The target was a protein annotated as cholera enterotoxin subunit A2, from the Colletotrichum gloeosporioides species complex, and the sequence used may be just one domain of it. The binding site spanned exposed strand edges, an adjoining helix and several surrounding loops.

Target sequence: MLGGFLPKGQASFGLQNPDTSLFNHMKGTRSIGSRDEDGYVSTSSSEAVAATFVYGKPSAFVYKIHVTPNLIDTVGTLGKYSEFDEEGEFAALGGIKFEQIVSWRPLNGRYLGKSIRNKNFDKEKYGLAVNGGVQYQLAGFPPDHEAWGEEPWKSHKPSKRDIGKKPGSVLIF

Starting binder, a 66-residue minibinder: QDDNVFWMQADNAEMTAKALKKRLKIVKALRKEFEKKYGKDQSEEAFLRYVLEQFEKKGYAKRLQQ

The predicted pose of the binder on its target:
Amino acid sequence: MLGGFLPKGQASFGLQNPDTSLFNHMKGTRSIGSRDEDGYVSTSSSEAVAATFVYGKPSAFVYKIHVTPNLIDTVGTLGKYSEFDEEGEFAALGGIKFEQIVSWRPLNGRYLGKSIRNKNFDKEKYGLAVNGGVQYQLAGFPPDHEAWGEEPWKSHKPSKRDIGKKPGSVLIF
Amino acid sequence: QDDNVFWMQADNAEMTAKALKKRLKIVKALRKEFEKKYGKDQSEEAFLRYVLEQFEKKGYAKRLQQ
Repeated sequence: MLGGFLPKGQASFGLQNPDTSLFNHMKGTRSIGSRDEDGYVSTSSSEAVAATFVYGKPSAFVYKIHVTPNLIDTVGTLGKYSEFDEEGEFAALGGIKFEQIVSWRPLNGRYLGKSIRNKNFDKEKYGLAVNGGVQYQLAGFPPDHEAWGEEPWKSHKPSKRDIGKKPGSVLIF
Repeated sequence: QDDNVFWMQADNAEMTAKALKKRLKIVKALRKEFEKKYGKDQSEEAFLRYVLEQFEKKGYAKRLQQ
């Protein structure tokens, strides 16, 4: 059965420690919002924006996702260095569990179908969960990027020692 | 409700940053047009259907595939 939506680095390449940089996620090395090591799955605060990504495809879906702490405010985290403010992106570090998907609806070409409830939505586990908000430690600008010289990011600049740490226990879904 | 839910679709790995910005600008413009025509108290479902109608009417799907 479906295990939810995994970041490209996990789903396609089996990476144990995919890239957690929101800056890299935003920039993409091959295409927007995707990179081979990417540790995020993109989400939007707007159903219409999500639908425009797949409009016209013969068989596609738009998913309604309940928030969890691994949904990180991309725009708030990257501040003036964010390039896609209108998306309202919250980037899901480590992806989306199937049991947090509330419903989905088919979009087949121009035809938007009825919402289909996910019978496996775990309302008891997820119904009161909150998003992770702004997480400056996840900004992940390149080491020589000017952002590391200014707040709020200056206080969150990783050291060489910190680069080796695994933040996974704090960044779970 | 809006604070507790987010939306996603299949990965758009082949979409360029330029194409994404253009799409976002169009949706933002459609939100303004929709609110001017119908007011701000309309449901998000109504806006979604308006967006899809305008995408069909104006052929945005083909124009945005780049």

All structures and binding outcomes here came from computation, and none was measured. At the start, the binder's short strand made backbone hydrogen bonds with target Ser44, Tyr63 and Ile65. Its first helix lay against target Val49, Phe53 and Phe84, and its second against target Ala48, Tyr55 and Leu112. Each trial was built on, and compared with, the best design so far.

The first trial, p.Met8Ile, left predicted binding about the same. In the binder's strand, isoleucine kept the backbone hydrogen bond to target Tyr63 and the packing against Phe5 and Ile65, but lost Val41 and Thr43. New contacts from binder Met15 may have compensated. Methionine stayed.

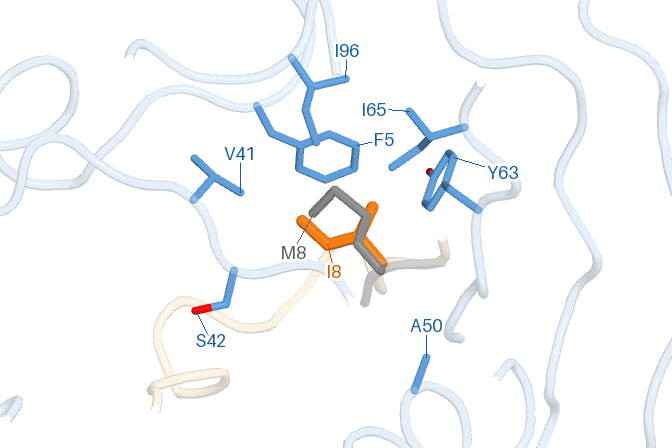
The p.Met8Ile substitution near target Phe5, Val41, Tyr63 and Ile65, with the old side chain gray, the new one orange and target residues blue. Here and below, any dashes link polar atoms that lie close in one sampled model; a bond that most other predictions lack is treated as absent in the text.

With p.Lys21Arg, the prediction hardly moved. Like lysine, arginine in the binder's first helix rested on target Phe84, and it added a salt bridge to Glu83. Exposed charge pairs often gain little because water competes for both partners, which may explain this. The substitution was dropped.

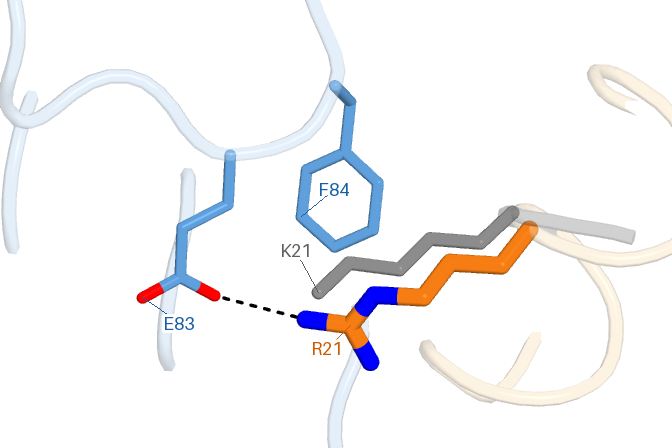
The p.Lys21Arg substitution beside target Glu83 and Phe84.

The p.Arg49Met design came out behind in the prediction and was discarded. Arginine in the binder's second helix had sat near target Arg105, a potentially repulsive pairing. Methionine removed that charge but only grazed target Leu112, so it may have left a hydrophobic side chain exposed with little to bury against.

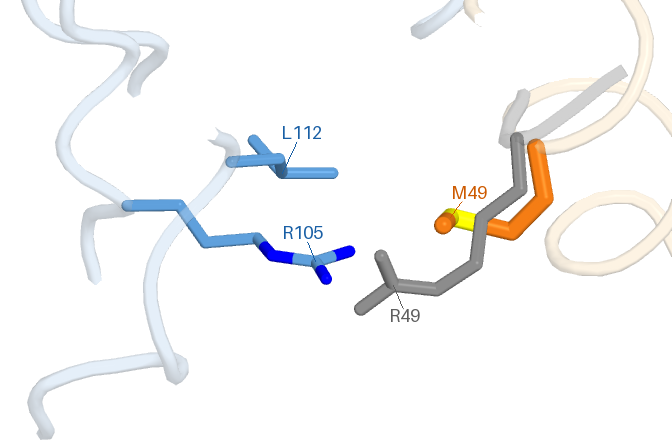
The p.Arg49Met substitution with target Arg105 and Leu112.

Trial 4, p.Leu20Ile, was predicted to bind about as well as before. Either side chain in the binder's first helix packed against target Phe53 and Phe84, suggesting that these rings accepted both hydrophobic shapes. Leucine remained.

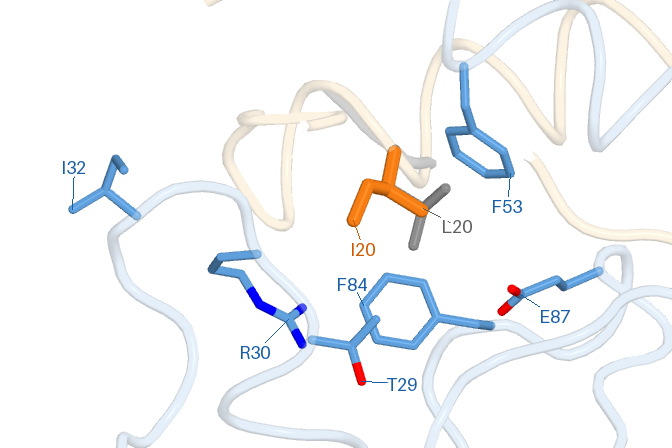
The p.Leu20Ile substitution with target Phe53 and Phe84.

The p.Ala61Lys variant was predicted to bind more weakly. Lysine in the binder's third helix touched target Tyr55, as alanine had, but binder Val27 and Val51 lost their packing on target Val49 and Ala48, respectively. The longer side chain may have nudged the helices out of place, and it was not kept.

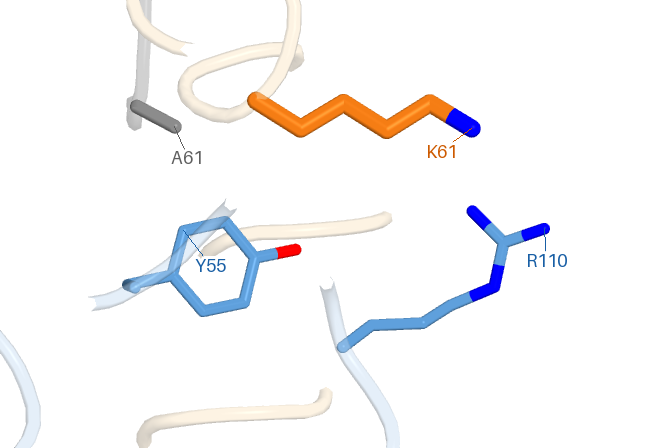
The p.Ala61Lys substitution near target Tyr55 and Arg110.

In trial 6, p.Lys21Ala came out ahead in the prediction and became the best design so far. Alanine still touched target Phe84. The pose shifted, bringing binder Lys18 onto that ring and binder Met15 to target Ser42 and Ala50, while some contacts elsewhere were lost. Since long arginine had made no difference here, a small side chain plausibly let the helix settle better.

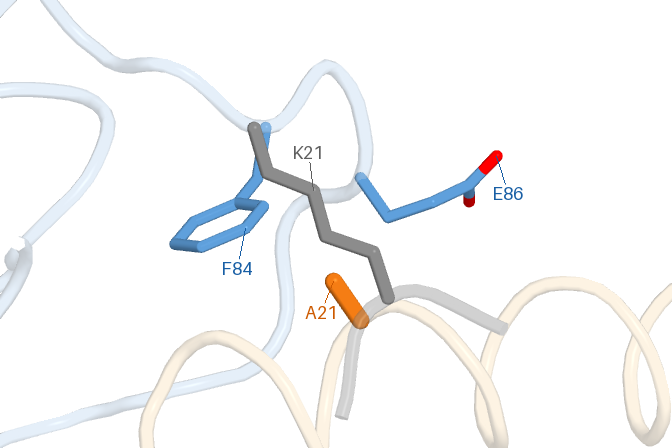
The p.Lys21Ala substitution near target Phe84 and Glu86, with the old binder laid onto the new pose.

Next, p.Leu24Met was predicted to bind more tightly and was carried forward. Methionine in the first helix kept target Val49 and Glu86 but gave up Glu87, and binder Arg23 regained a hydrogen bond to the backbone of target Thr52 that had disappeared in trial 6. Removing leucine's branch may have eased the fit.

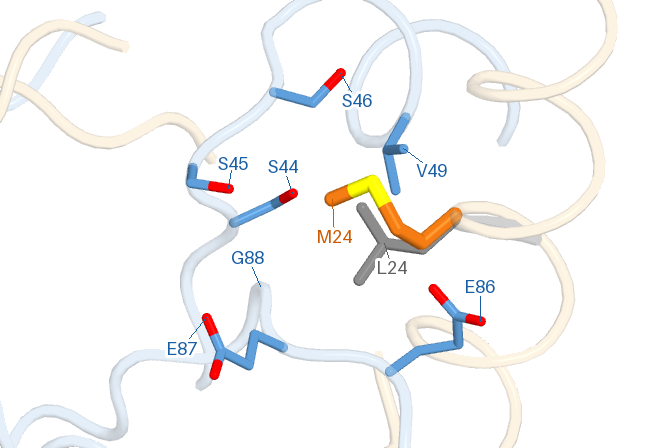
The p.Leu24Met substitution near target Val49, Glu86 and Glu87.

Trial 8, p.Ala17Ser/p.Lys18Arg/p.Met24Ala, came out ahead in the prediction, and all three first-helix substitutions were kept. Where alanine had packed on target Phe84, binder Ser17 also touched Met26 and hydrogen-bonded to His25 and Glu89. Binder Arg18 kept lysine's contact with target Phe84, adding a salt bridge to Glu83 and a hydrogen bond to the Lys27 backbone. Binder Ala24 only brushed target Val49 and Glu86, so methionine's packing was apparently dispensable. The new polar contacts are a plausible cause, but no substitution was tested alone.

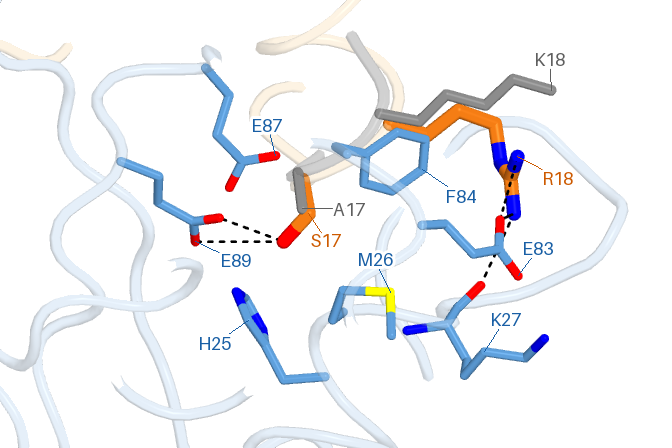
The p.Ala17Ser and p.Lys18Arg substitutions with target His25, Met26, Lys27, Glu83, Phe84 and Glu89.

Predicted binding was essentially unchanged by p.Phe6His. In the binder's strand, histidine preserved phenylalanine's packing, including on target Val67, Leu71 and Phe90, and added hydrogen bonds to Thr43 and the backbone of Ser44 and Ser45. Those bonds may only have repaid the cost of burying a more polar ring. Phenylalanine stayed.

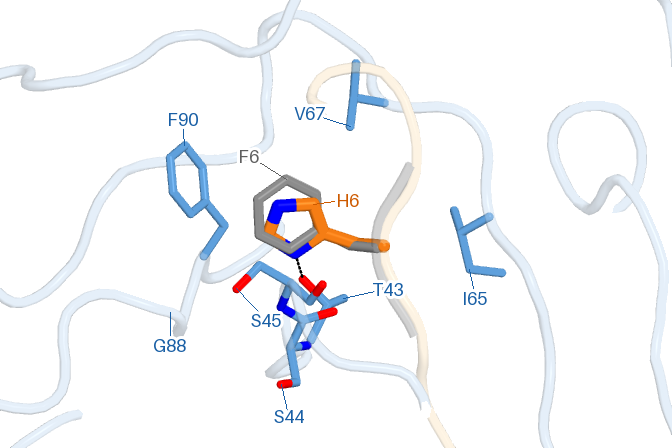
The p.Phe6His substitution among target Thr43, Ser44, Ser45, Val67 and Phe90.

With p.Arg23Pro, the design fell far behind in the prediction and was rejected. Binder Arg23 had hydrogen-bonded to target Thr52 and packed against Thr52 and Phe53. The variant could not be placed confidently, so its contacts are unknown. Proline lacks both arginine's donors and a backbone amide hydrogen, and it probably disrupted the first helix.

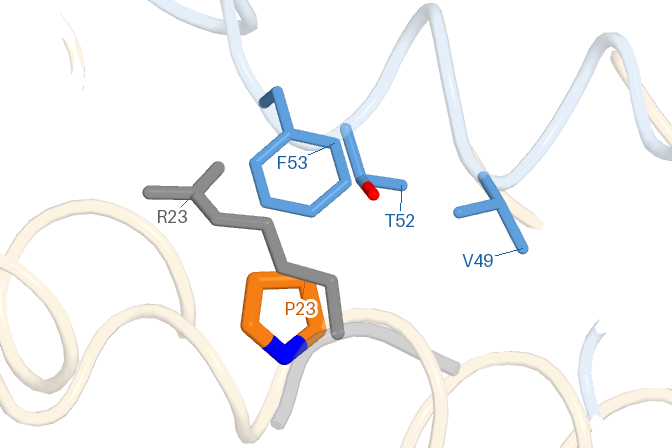
The p.Arg23Pro substitution with target Val49, Thr52 and Phe53.

The combination p.Leu20Gln/p.Lys28Thr/p.Leu48Ala was predicted to bind more weakly and was set aside. Binder Gln20 kept leucine's contacts with target Phe53 and Glu89 and added a hydrogen bond to the Thr43 backbone. Binder Thr28 lost lysine's faint touch on target Glu86, and alanine in the second helix no longer reached target Leu112. Binder Ser17, Arg18 and Arg23 also lost polar contacts. Poorer hydrophobic packing may have contributed, though no single substitution can be blamed.

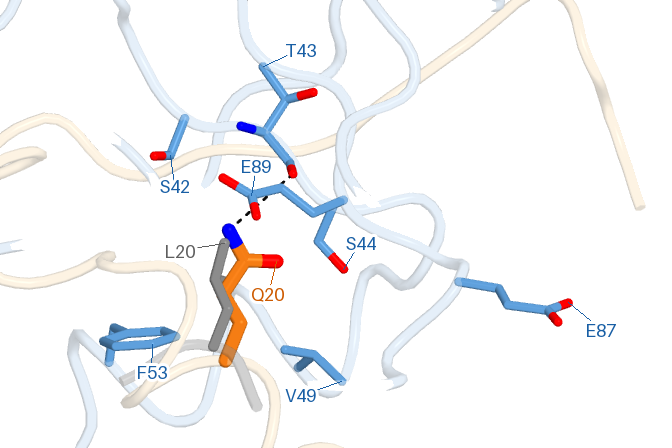
The p.Leu20Gln substitution near target Thr43, Phe53 and Glu89.

Trial 12, p.Trp7Tyr, came out level in the prediction. Tyrosine in the binder's strand held the backbone hydrogen bond to target Ser44 and the packing on Ser46, Glu47 and Lys64, trading Tyr63 for Ser45 and Val62. Either aromatic ring seemed adequate, and tryptophan was retained.

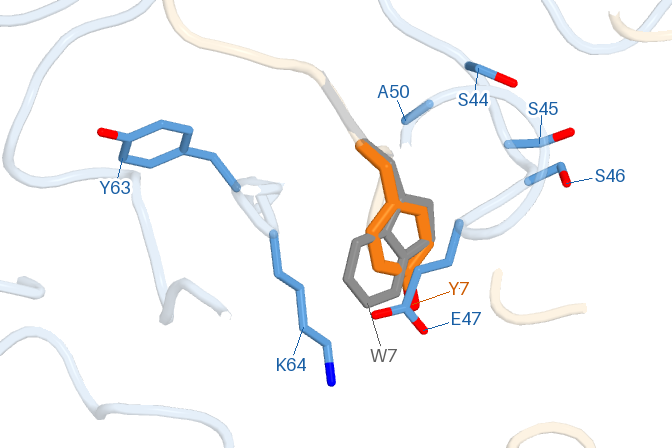
The p.Trp7Tyr substitution with target Ser44, Ser46, Glu47, Tyr63 and Lys64.

The prediction for p.Glu14His also showed little change. This binder loop position exchanged a salt bridge with target Lys57 for packing on Ile32. Binder Asp11 paired with that lysine instead, perhaps covering the loss. The substitution was not adopted.

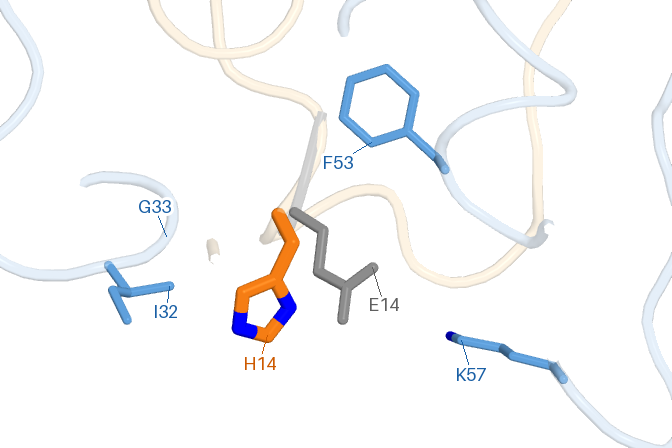
The p.Glu14His substitution near target Ile32 and Lys57.

The p.Leu20Arg/p.Arg23Met/p.Val27Ala design was predicted to bind far more weakly and was discarded. These first-helix positions had contacted target Phe53 and Glu89, Thr52 and Phe53, and Ala48 and Val49, respectively. No reliable complex emerged. Adding charge at a packed position, removing hydrogen-bond donors and shrinking a hydrophobic contact could each have hurt.

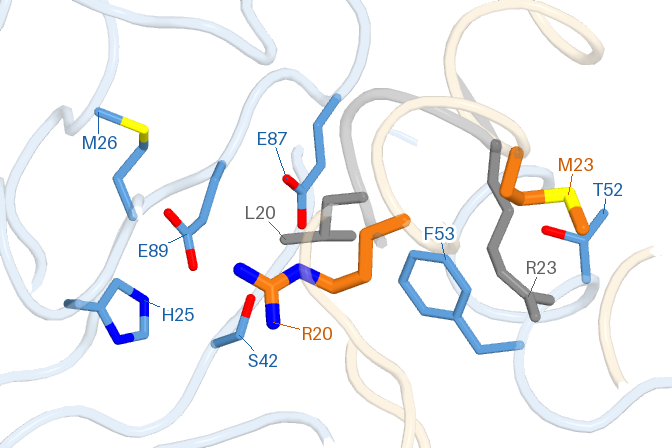
The p.Leu20Arg and p.Arg23Met substitutions with target Thr52, Phe53 and Glu89.

In trial 15, p.Arg49Asn made no clear difference to predicted binding and was not kept. Asparagine removed the like-charge pairing with target Arg105 and packed on Tyr111. Neither this nor the earlier methionine helped, so the repulsion probably mattered little, and the position may simply suit polar side chains.

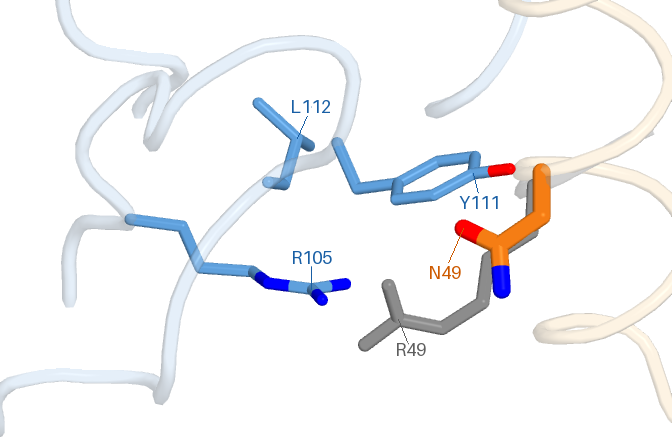
The p.Arg49Asn substitution with target Arg105, Tyr111 and Leu112.

The p.Met15Ala variant roughly tied in the prediction. In the binder's loop, alanine lost target Thr43 but kept the contact with Phe53 and the backbone hydrogen bond to Ser42, suggesting that methionine's length added little. Methionine nevertheless remained.

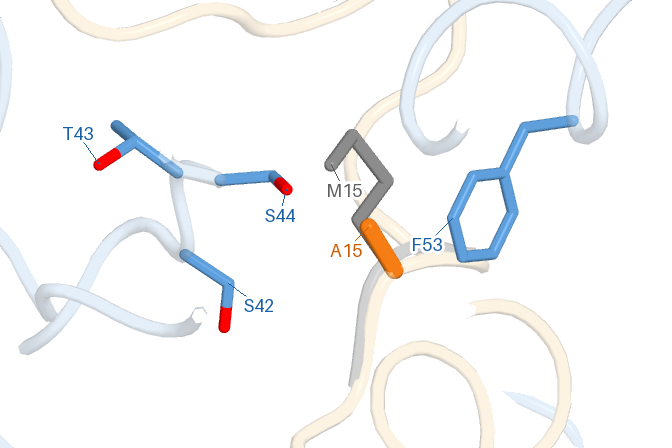
The p.Met15Ala substitution near target Ser42, Thr43 and Phe53.

Predicted binding held steady with p.Asn4Arg, which was not carried forward. Just before the binder's strand, arginine kept the backbone hydrogen bond to target Val67, packed on His66 and Leu128, and hydrogen-bonded to the Leu128 backbone. These extra contacts do not explain the lack of gain.

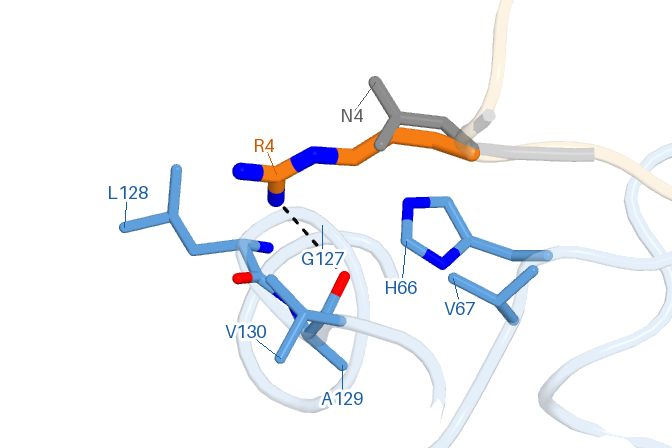
The p.Asn4Arg substitution with target His66, Val67 and Leu128.

Trial 18, p.Asp3Glu/p.Asn12Leu/p.Gln65Asp, came out about even in the prediction and was not adopted. Binder Glu3, like aspartate, only skimmed target Val67 and Asn131. Binder Leu12 added target Phe5 to its Val41 contact, while binder Asp65 lost glutamine's slight touch on target Ile32. Binder Ala13 lost its backbone hydrogen bond to target Ser34, so small gains and losses may have cancelled.

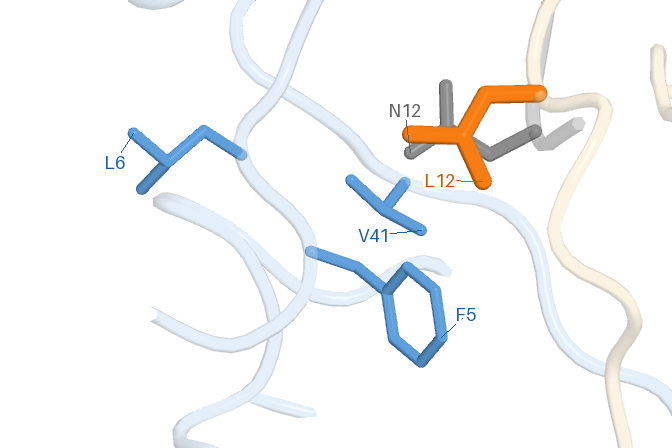
The p.Asn12Leu substitution near target Phe5, Leu6 and Val41.

The best design overall came from trial 8 and differed from the start by p.Ala17Ser/p.Lys18Arg/p.Lys21Ala/p.Leu24Ala. It was predicted to bind far more tightly than the starting binder, with a confidently modelled interface.

Final binder sequence: QDDNVFWMQADNAEMTSRALAKRAKIVKALRKEFEKKYGKDQSEEAFLRYVLEQFEKKGYAKRLQQ

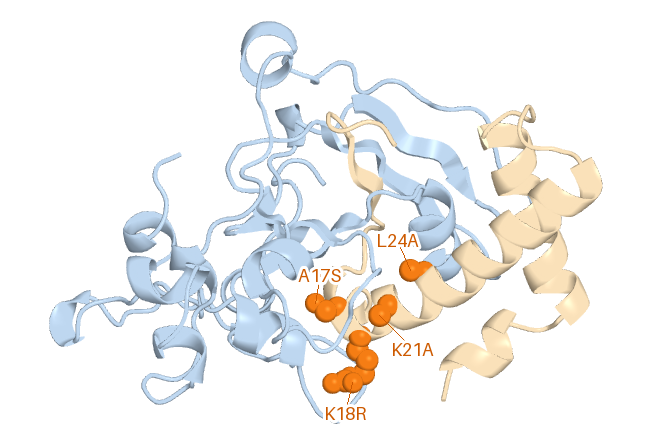
The whole final complex, with the target pale blue, the binder pale orange and side chains that differ from the start as orange spheres.

For this target, the predictions favored a binder strand paired through its backbone with target Ser44, Tyr63 and Ile65, carrying rings at binder positions 6 and 7 and a hydrophobic side chain at 8. Every gain came from the first helix. There they favored alanine at 21 against target Phe84 and, as a set, serine at 17 facing target His25 and Glu89, arginine at 18 reaching target Glu83, and alanine at 24.

The predictions also favored keeping a hydrophobic residue at binder position 20 on target Phe53, arginine at 23 on target Thr52, valine at 27 on target Val49 and leucine at 48 on target Leu112, although much of that evidence came from combined substitutions. They argued against proline at binder position 23, methionine at 49 and lysine at 61, and gave little reward for extra contacts at the edge of the site.